Design review of a minibinder against a Rhodothermaceae HAD family phosphatase

The target was a HAD family phosphatase from a Rhodothermaceae bacterium.

Target sequence: MAAVIFDMDGVLVNSEPLHEKAQDIVCRRFGLDVPKSISPIFKGWTEDRVYEYIAEHFGTGSTNVETLIQAKHAAFASLVDELELIPGAAKLVKELYNLDIPLGLVTSATRADQERAFTKFGLFPYFSSVTTVEDVTEAKPHPQPFLTGAERLGVKPEECIVVEDSKYGVVSALRAGCYVLGLATTFSCDALDDAGAHAVFDSIEKVEPHIKELLSLAVS

Starting binder sequence: SMTLEEIVERYARLMRESYRRIRRRFDKAYERLREQMRTGEGGTPREILESYLEALEEIAEERGQANRFLLGRFREAVERHLEEMRRRGLWPR

The predicted pose of the binder on its target:
């Protein structure tokens, strides 16, 4: 039986603008003059890597990375009311659920952030499994997150369709043996294609009919 | 609902699209190799060749995954359709 596994950030929720805003708040609070022009290099980096880079290149040598990360989490939490869905995401989730397609979430987000987002948008009832960063010992692009997600759904990875917005998530899902759809909300279509996504789309509205074709479902 | 012919045509189209995409991936990897060998960008000739071989291995795995997935979906769709026809008494014995 086929299943669909969604990433959260950039696939279900439009969280990237809030992460950028939280970073700006932290950098201003700690007097870190980080140019906006370097933000693109942070795409897909872990939070630890981002703030290690910031501390190394813009800090004073005594700048504490853990303190920056804690401040970023507090700033992000204060912005959660501004969080928005990716257009079409909730509709697709509900449609697949109503068609009895097992749904899983595999996210690099913390459980706290995942629970805030899913509570805000009422998404919990639709998902059979949720895998967060705390549930794994290896991060994307390692296959473990998607292997774990497939196991929790009770399906083989080869029977899973994954929707991902980052090259690291695409590679992770491929290494797990999944069928991978790229959604170009964070990385470009070319970057997702180069990472090996089996098909790439620039919107959920275009992903929806393709998933339905793959599953032999009616396209309305 | 779909006819059996429509199911077959759908998966034939999906397979053709998959092969076209895989061909593009091979062509792109080869053109990158040619440019790197011409310019020296990407390291020594050994490093450039090793990078190309790694890309080819990845593409071969992607092809295998796509094939297995699409054939699995096709088999399941056909089996479901045939069972529905039998249940409704529409398929001659």
């Amino acid at each position: 039986m086929a299943a669909v596994i969604f990433d959260m950030d950039g696939v279900l929720v439009n969280s990237e603008p809030l992460h950028e805003k939280a970073q700006d708040i932290v950098c201003r609070r700690f007097g870190l003059d980080v140019p906006k022009s370097i933000s693109p290099i942070f795409k897909g980096w872990t939070e630890d890597r981002v703030y290690e880079y910031i501390a190394e290149h813009f800090g004073t040598g005594s700048t504490n990375v853990e303190t920056l990360i804690q401040a970023k989490h507090a700033a992000f939490a204060s912005l959660v009311d501004e969080l928005e869905l990716i257009p079409g995401a909730a509709k697709l989730v509900k449609e697949l659920y109503n068609l009895d397609i097992p749904l899983g979430l595999v996210t690099s987000a913390t459980r706290a952030d995942q629970e805030r987002a899913f509570t805000k948008f009422g998404l919990f009832p639709y998902f059979s499994s949720v895998t967060t960063v705390e549930d794994v010992t290896e991060a994307k692009p390692h296959p473990q997150p998607f292997l774990t997600g497939a196991e929790r759904l009770g399906v083989k990875p080869e029977e899973c369709i994954v929707v991902e917005d980052s090259k690291y998530g695409v590679v992770s899902a491929l290494r797990a043996g999944c069928y991978v759809l790229g959604l170009a909300t964070t990385f470009s279509c070319d970057a997702l294609d180069d990472a090996g996504a089996h098909a790439v789309f620039d919107s959920i509205e275009k992903v929806e009919p393709h998933i339905k074709e793959l599953l032999s479902l009616a396209v309305s | 609902s779909m006819t059996l012919e429509e199911i077959v045509e759908r998966y034939a189209r999906l397979m053709r699209e998959s092969y076209r995409r895989i061909r593009r991936r091979f062509d792109k990897a080869y053109e990158r190799l040619r440019e790197q060998m011409r310019t020296g960008e990407g390291g020594t000739p050994r490093e450039i060749l090793e990078s190309y071989l790694e890309a080819l291995e990845e593409i071969a795995e992607e092809r295998g995954q796509a094939n297995r997935f699409l054939l699995g979906r096709f088999r399941e769709a056909v089996e479901r359709h045939l069972e529905e026809m039998r249940r409704r008494g529409l398929w001659p014995r």

Nothing here was measured; every structure and every outcome is a computed prediction.

The first mutant, R10K/R21K/E76L, was predicted to underperform the parent sequence, at this stage the starting binder. On the binder's first helix, R21 had made a salt bridge with target D193 and hydrogen bonds to the backbone of target A197 and H198. Lysine kept the bridge but let go of H198, perhaps because its amine cannot span as many acceptors as a guanidinium group. K10 added hydrogen bonds to target E213 and S216, L76 gave up a faint contact with target M1, and binder L14 came away from target L214. No single edit could be blamed.

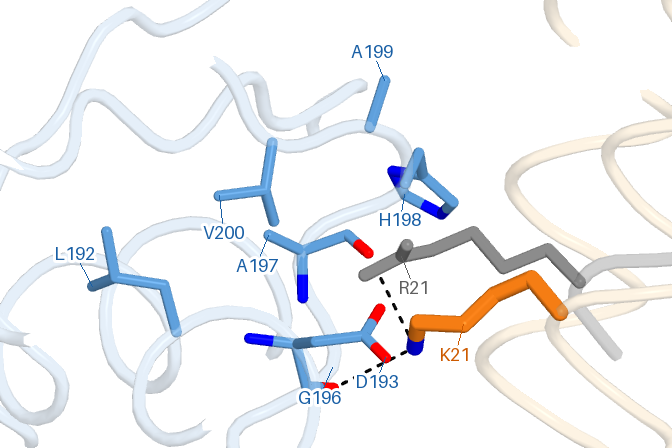
R21K near target D193, A197 and H198, with the old side chain in gray, the new one in orange and target residues in blue. These views use one predicted model apiece and draw its polar contacts as dashes; the discussion ignores those that don't recur across predictions.

For the R32N/E62A/A66M mutant, the predicted strength of binding fell. N32 lost a marginal contact with target D194. On the second helix, A62 traded the glutamate's packing against target G196 for a backbone hydrogen bond to target H198, and M66 pressed against that histidine, which alanine had only grazed. Binder R21 and R25 lost hydrogen bonds to the backbone of target A197 and D194, respectively, so the added bulk may have unsettled the first helix.

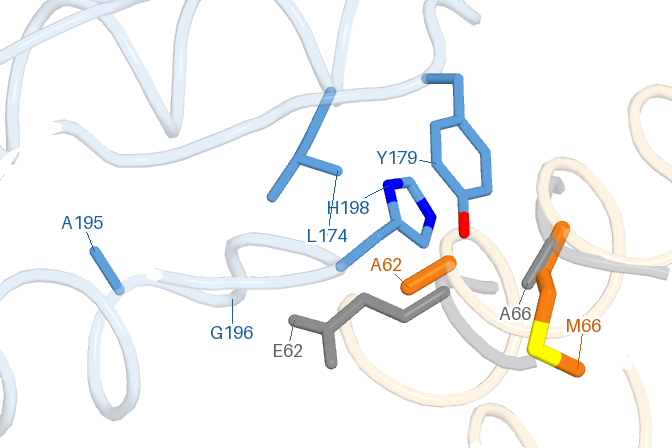
E62A and A66M near target Y179, G196 and H198.

Carrying K28L/L70I, the binder formed a predicted interaction that roughly matched that of the parent sequence. L28 gave up the lysine's salt bridge with target D194, while I70 lay against target Y179 as leucine had. Either the bridge was worth little or new contacts made up for it, among them hydrogen bonds from binder Y11 and Q65 to the target backbone. The edits were not kept.

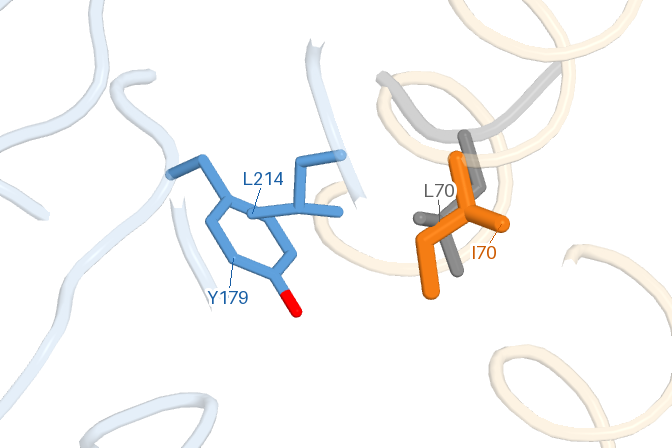
L70I beside target Y179 and L214.

Y11K/Q65T was predicted to underperform the parent sequence by a wide margin. Binder Y11 had hydrogen-bonded to target S216 and the backbone of L214, while binder Q65 had rested on target L174 and G177 and bonded to the L174 backbone. The mutant could not be placed reliably, so its contacts were unknown. Altering both helices' attachments at once may have been too much.

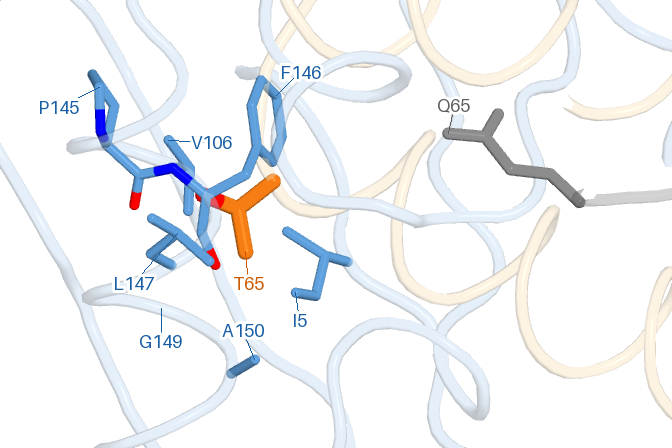
Q65T, with the mutant laid onto the earlier design's pose, shown with target V106, P145 and F146.

For the Q65V mutant, predicted binding weakened sharply. Valine cannot supply the glutamine's hydrogen bond to the backbone of target L174, and again no dependable binding arrangement emerged. This parent sequence apparently relied on the glutamine to hold its second helix against the target.

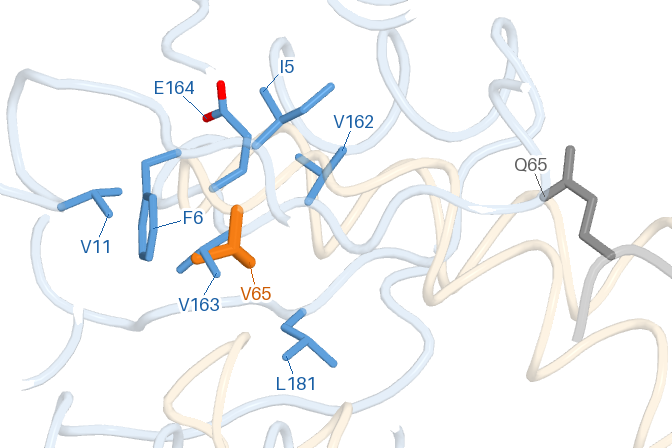
Q65V, with the mutant laid onto the earlier design's pose, shown with target I5, V162 and L181.

With R10D, the binder's modelled interaction was weaker than that of the parent sequence. The arginine had lain along target E213, and aspartate put a negative charge beside that carboxylate. Binder Y11 also lost its hydrogen bond to the backbone of target L214. Repulsion between like charges was the likely cause.

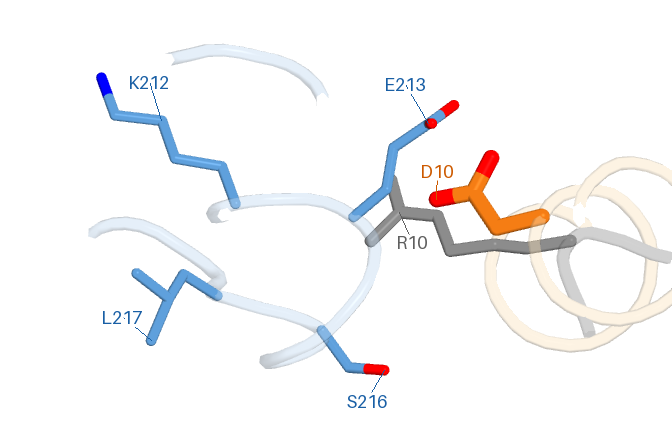
R10D near target K212, E213 and S216.

The E62V/G72N mutant was predicted to outperform the parent sequence. Where glutamate had touched target G196, V62 settled against target L174 and made a backbone hydrogen bond to target H198. N72 gave a previously uninvolved position a hydrogen bond to target E159, and binder R25 gained contact with target G196. A nonpolar group beside a leucine and a donor beside a carboxylate both made chemical sense, though their effects were not separated. This mutant became the parent sequence.

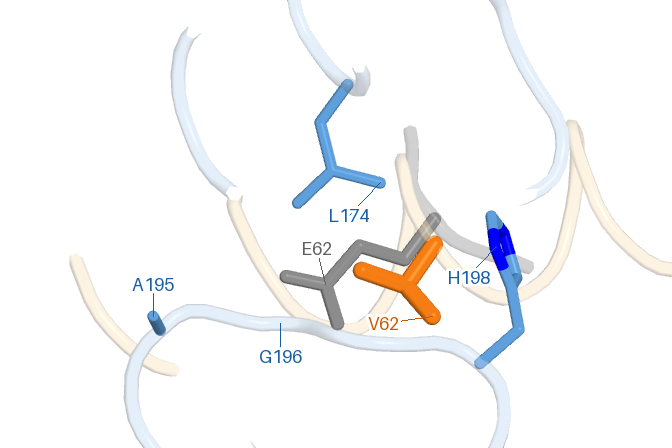
E62V near target L174, G196 and H198.

For Y11F/Q65V/R73Q, the computed strength of binding dropped steeply. F11 lacked the hydroxyl that had bonded to the backbone of target L214, and V65 lacked the amide that had bonded to the backbone of target L174. Q73 removed the charge of an arginine that had rested on target A2 and paired with target E159. The complex was too uncertain to show which loss mattered.

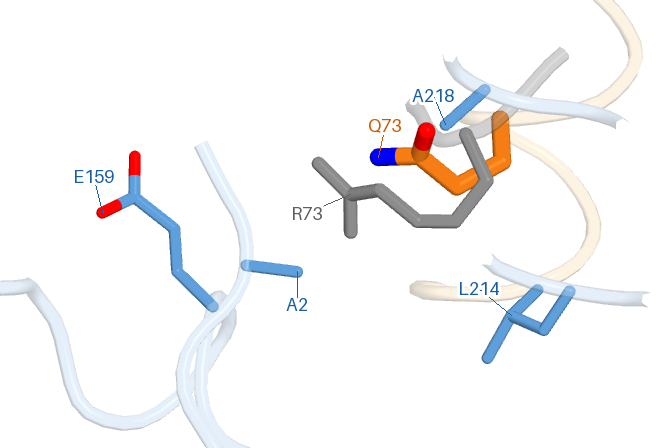
R73Q near target A2, E159 and L214.

Carrying Q65V alone on the current parent sequence, the binder formed a stronger predicted interaction. In place of the hydrogen bond to the target L174 backbone, valine nestled among target L174, G177, C178 and H198, although binder K28 lost a salt bridge with target D193. The same edit had fared badly in the starting binder. Plausibly V62 and N72 now steadied the helix enough for a compact nonpolar group to pay off. The result also pointed to Y11F, R73Q or both as the trouble in the previous mutant. Q65V was carried forward.

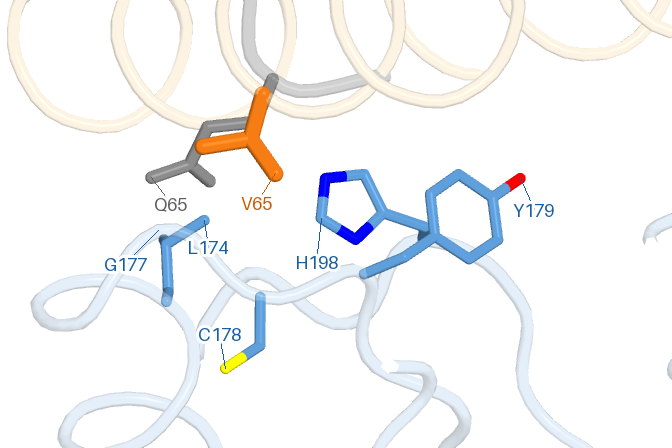
Q65V among target L174, G177, C178 and H198.

M2E/G64E/A66H was predicted to underperform the parent sequence. Neither new glutamate held a contact with the target, and the methionine had only brushed target S216. H66 leaned on target Y179 and H198, which alanine had scarcely reached, and binder R10 and Y11 gained hydrogen bonds to target S216. These extra contacts did not explain the decline, though crowding at position 66 was a possibility.

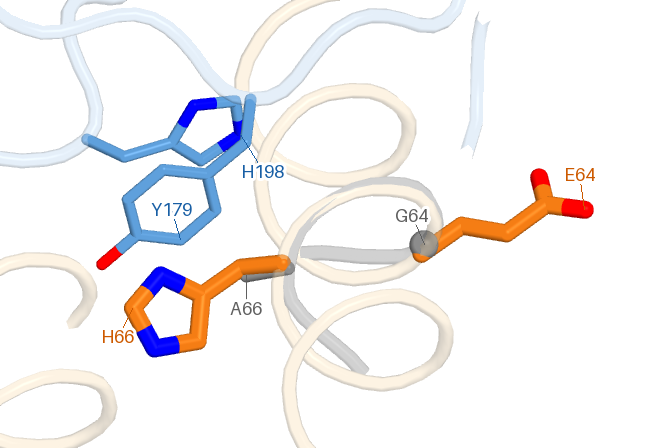
A66H and G64E, shown with target Y179 and H198.

For the E61R/L70S/R73L mutant, predicted binding was far weaker. On the binder's second helix, R61 reversed the charge of a residue lying against target L174, and S70 put a small polar group where leucine had skimmed target Y179 and L214. L73 could not keep the salt bridge to target E159. That loss was a reasonable suspect, but without a trustworthy model of the complex the cause stayed open.

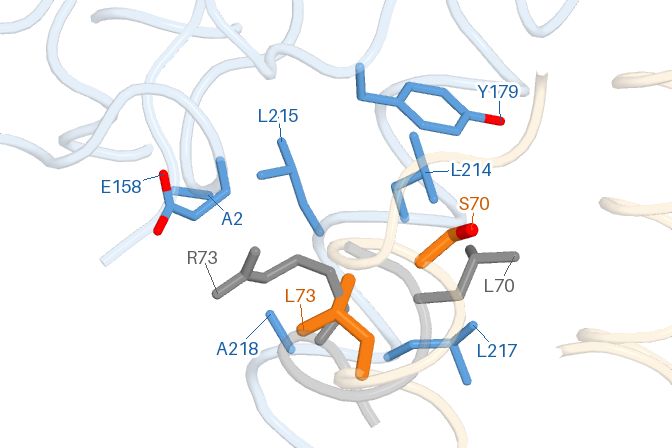
R73L and L70S near target A2, Y179 and L214.

With M2E/E58L/R63S, the binder's computed interaction was stronger than that of the parent sequence. E58 had hovered at the edge of target D194, whereas leucine made contact with target G196. E2 and S63 had no lasting target contacts, and binder R10 gained packing and a hydrogen bond with target S216. Replacing an acid near an acidic patch with a nonpolar side chain was the most direct explanation, though L58 was not tested alone. All three edits entered the parent sequence.

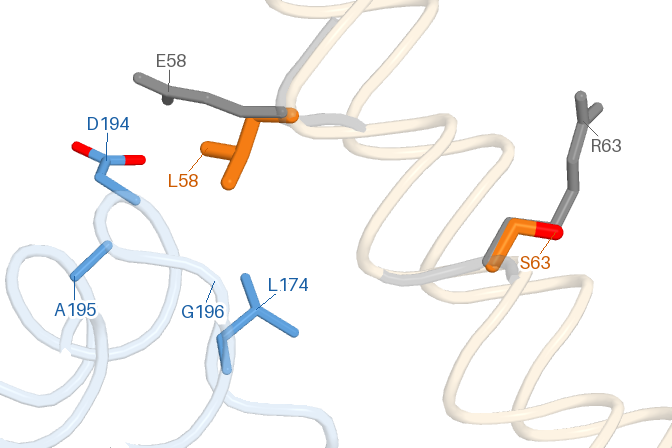
E58L and R63S, shown with target L174, D194 and G196.

A66H on its own was predicted to fall far below the parent sequence. Histidine again met target Y179 and H198 more closely than alanine did, while binder R25 lost its packing against target D193. Together with the earlier methionine and histidine mutants, this suggested that a large side chain here props the binder away from its other contacts.

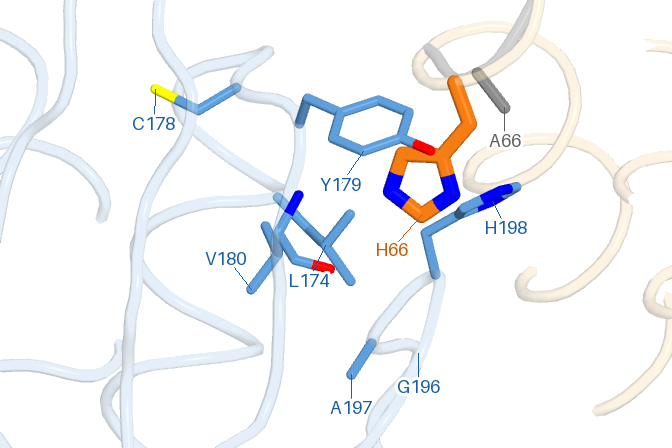
A66H beside target Y179 and H198.

For R25E/K28E/F69M, the expected strength of binding fell drastically. Binder R25 and K28 had formed salt bridges with target D193 and D194, and R25 had also bonded to the backbone of target D193 and A197. Binder F69 had sat against target E159, I161, Y179 and L214. No convincing placement was found. Acids facing acids and a flexible chain replacing an aromatic ring could each have contributed.

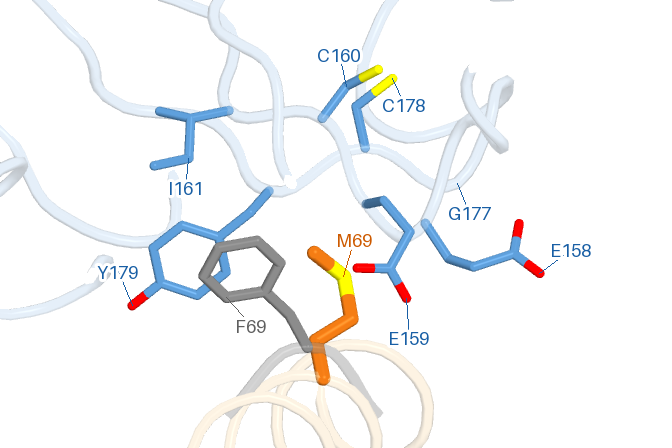
F69M, with the mutant laid onto the earlier design's pose, shown with target E159, I161 and Y179.

Carrying R13Q/F69Y, the binder formed a much weaker predicted interaction than the parent sequence. Q13 could not reproduce the arginine's salt bridge with target E213, and Y69 added a hydroxyl to a ring that had occupied a largely nonpolar site by target I161 and L214. Burying that hydroxyl may have been costly, but the binder's position was unresolved and the edits were not separated.

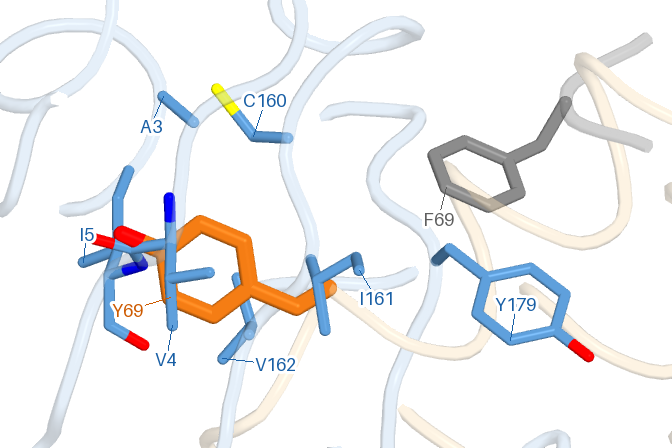
F69Y, with the mutant laid onto the earlier design's pose, shown with target I161, V162 and Y179.

A66H/R73M was predicted to underperform the parent sequence severely. H66 once more pressed on target Y179 and H198. M73 kept the contact with target A2 but lost the salt bridge to target E159, and binder N72 lost its hydrogen bond to that glutamate too. Since A66H alone had already caused a large drop, the cost of R73M was unclear.

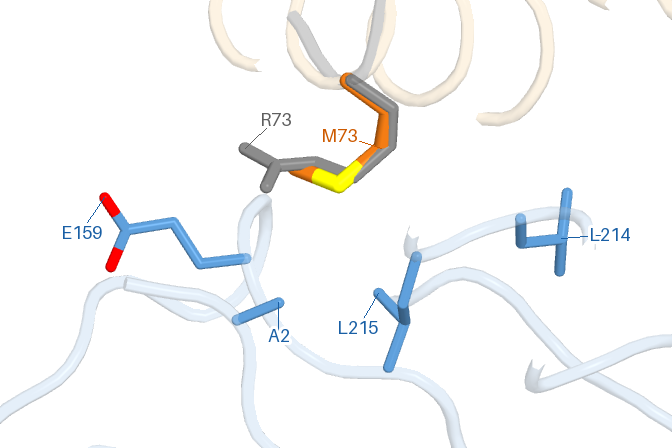
R73M near target A2, E159 and L214.

The best design carried M2E/E58L/E62V/R63S/Q65V/G72N. It was predicted to bind far better than the starting binder, with a confidently modelled interface.

Final binder sequence: SETLEEIVERYARLMRESYRRIRRRFDKAYERLREQMRTGEGGTPREILESYLEALELIAEVSGVANRFLLNRFREAVERHLEEMRRRGLWPR

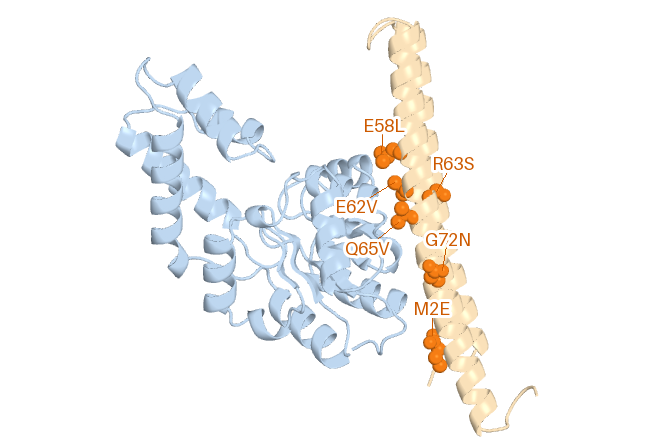
The whole final complex, with the target in pale blue, the binder in pale orange and the side chains that differ from the start as orange spheres.

The predictions favored a nonpolar face on the binder's second helix, with L58, V62 and V65 covering target L174, G196 and their neighbors, and F69 against target I161, Y179 and L214. V65 helped only once V62 and N72 were present, and position 66 did best as a small alanine. Around that face, they favored positive or hydrogen-bonding binder residues opposite the target's acids: R10 and R13 at E213, R25 at D193, and N72 and R73 at E159. Binder K28 paired with target D194 but appeared more replaceable, while binder Y11 and R21 supplied hydrogen bonds to the target backbone. The clearest things to avoid were an acid at binder position 10 and bulk at 66. Mutants that altered Y11, R13, R21, R25, F69 or R73 also fared worse, but always carried other edits, so the case for keeping each of those residues was less certain.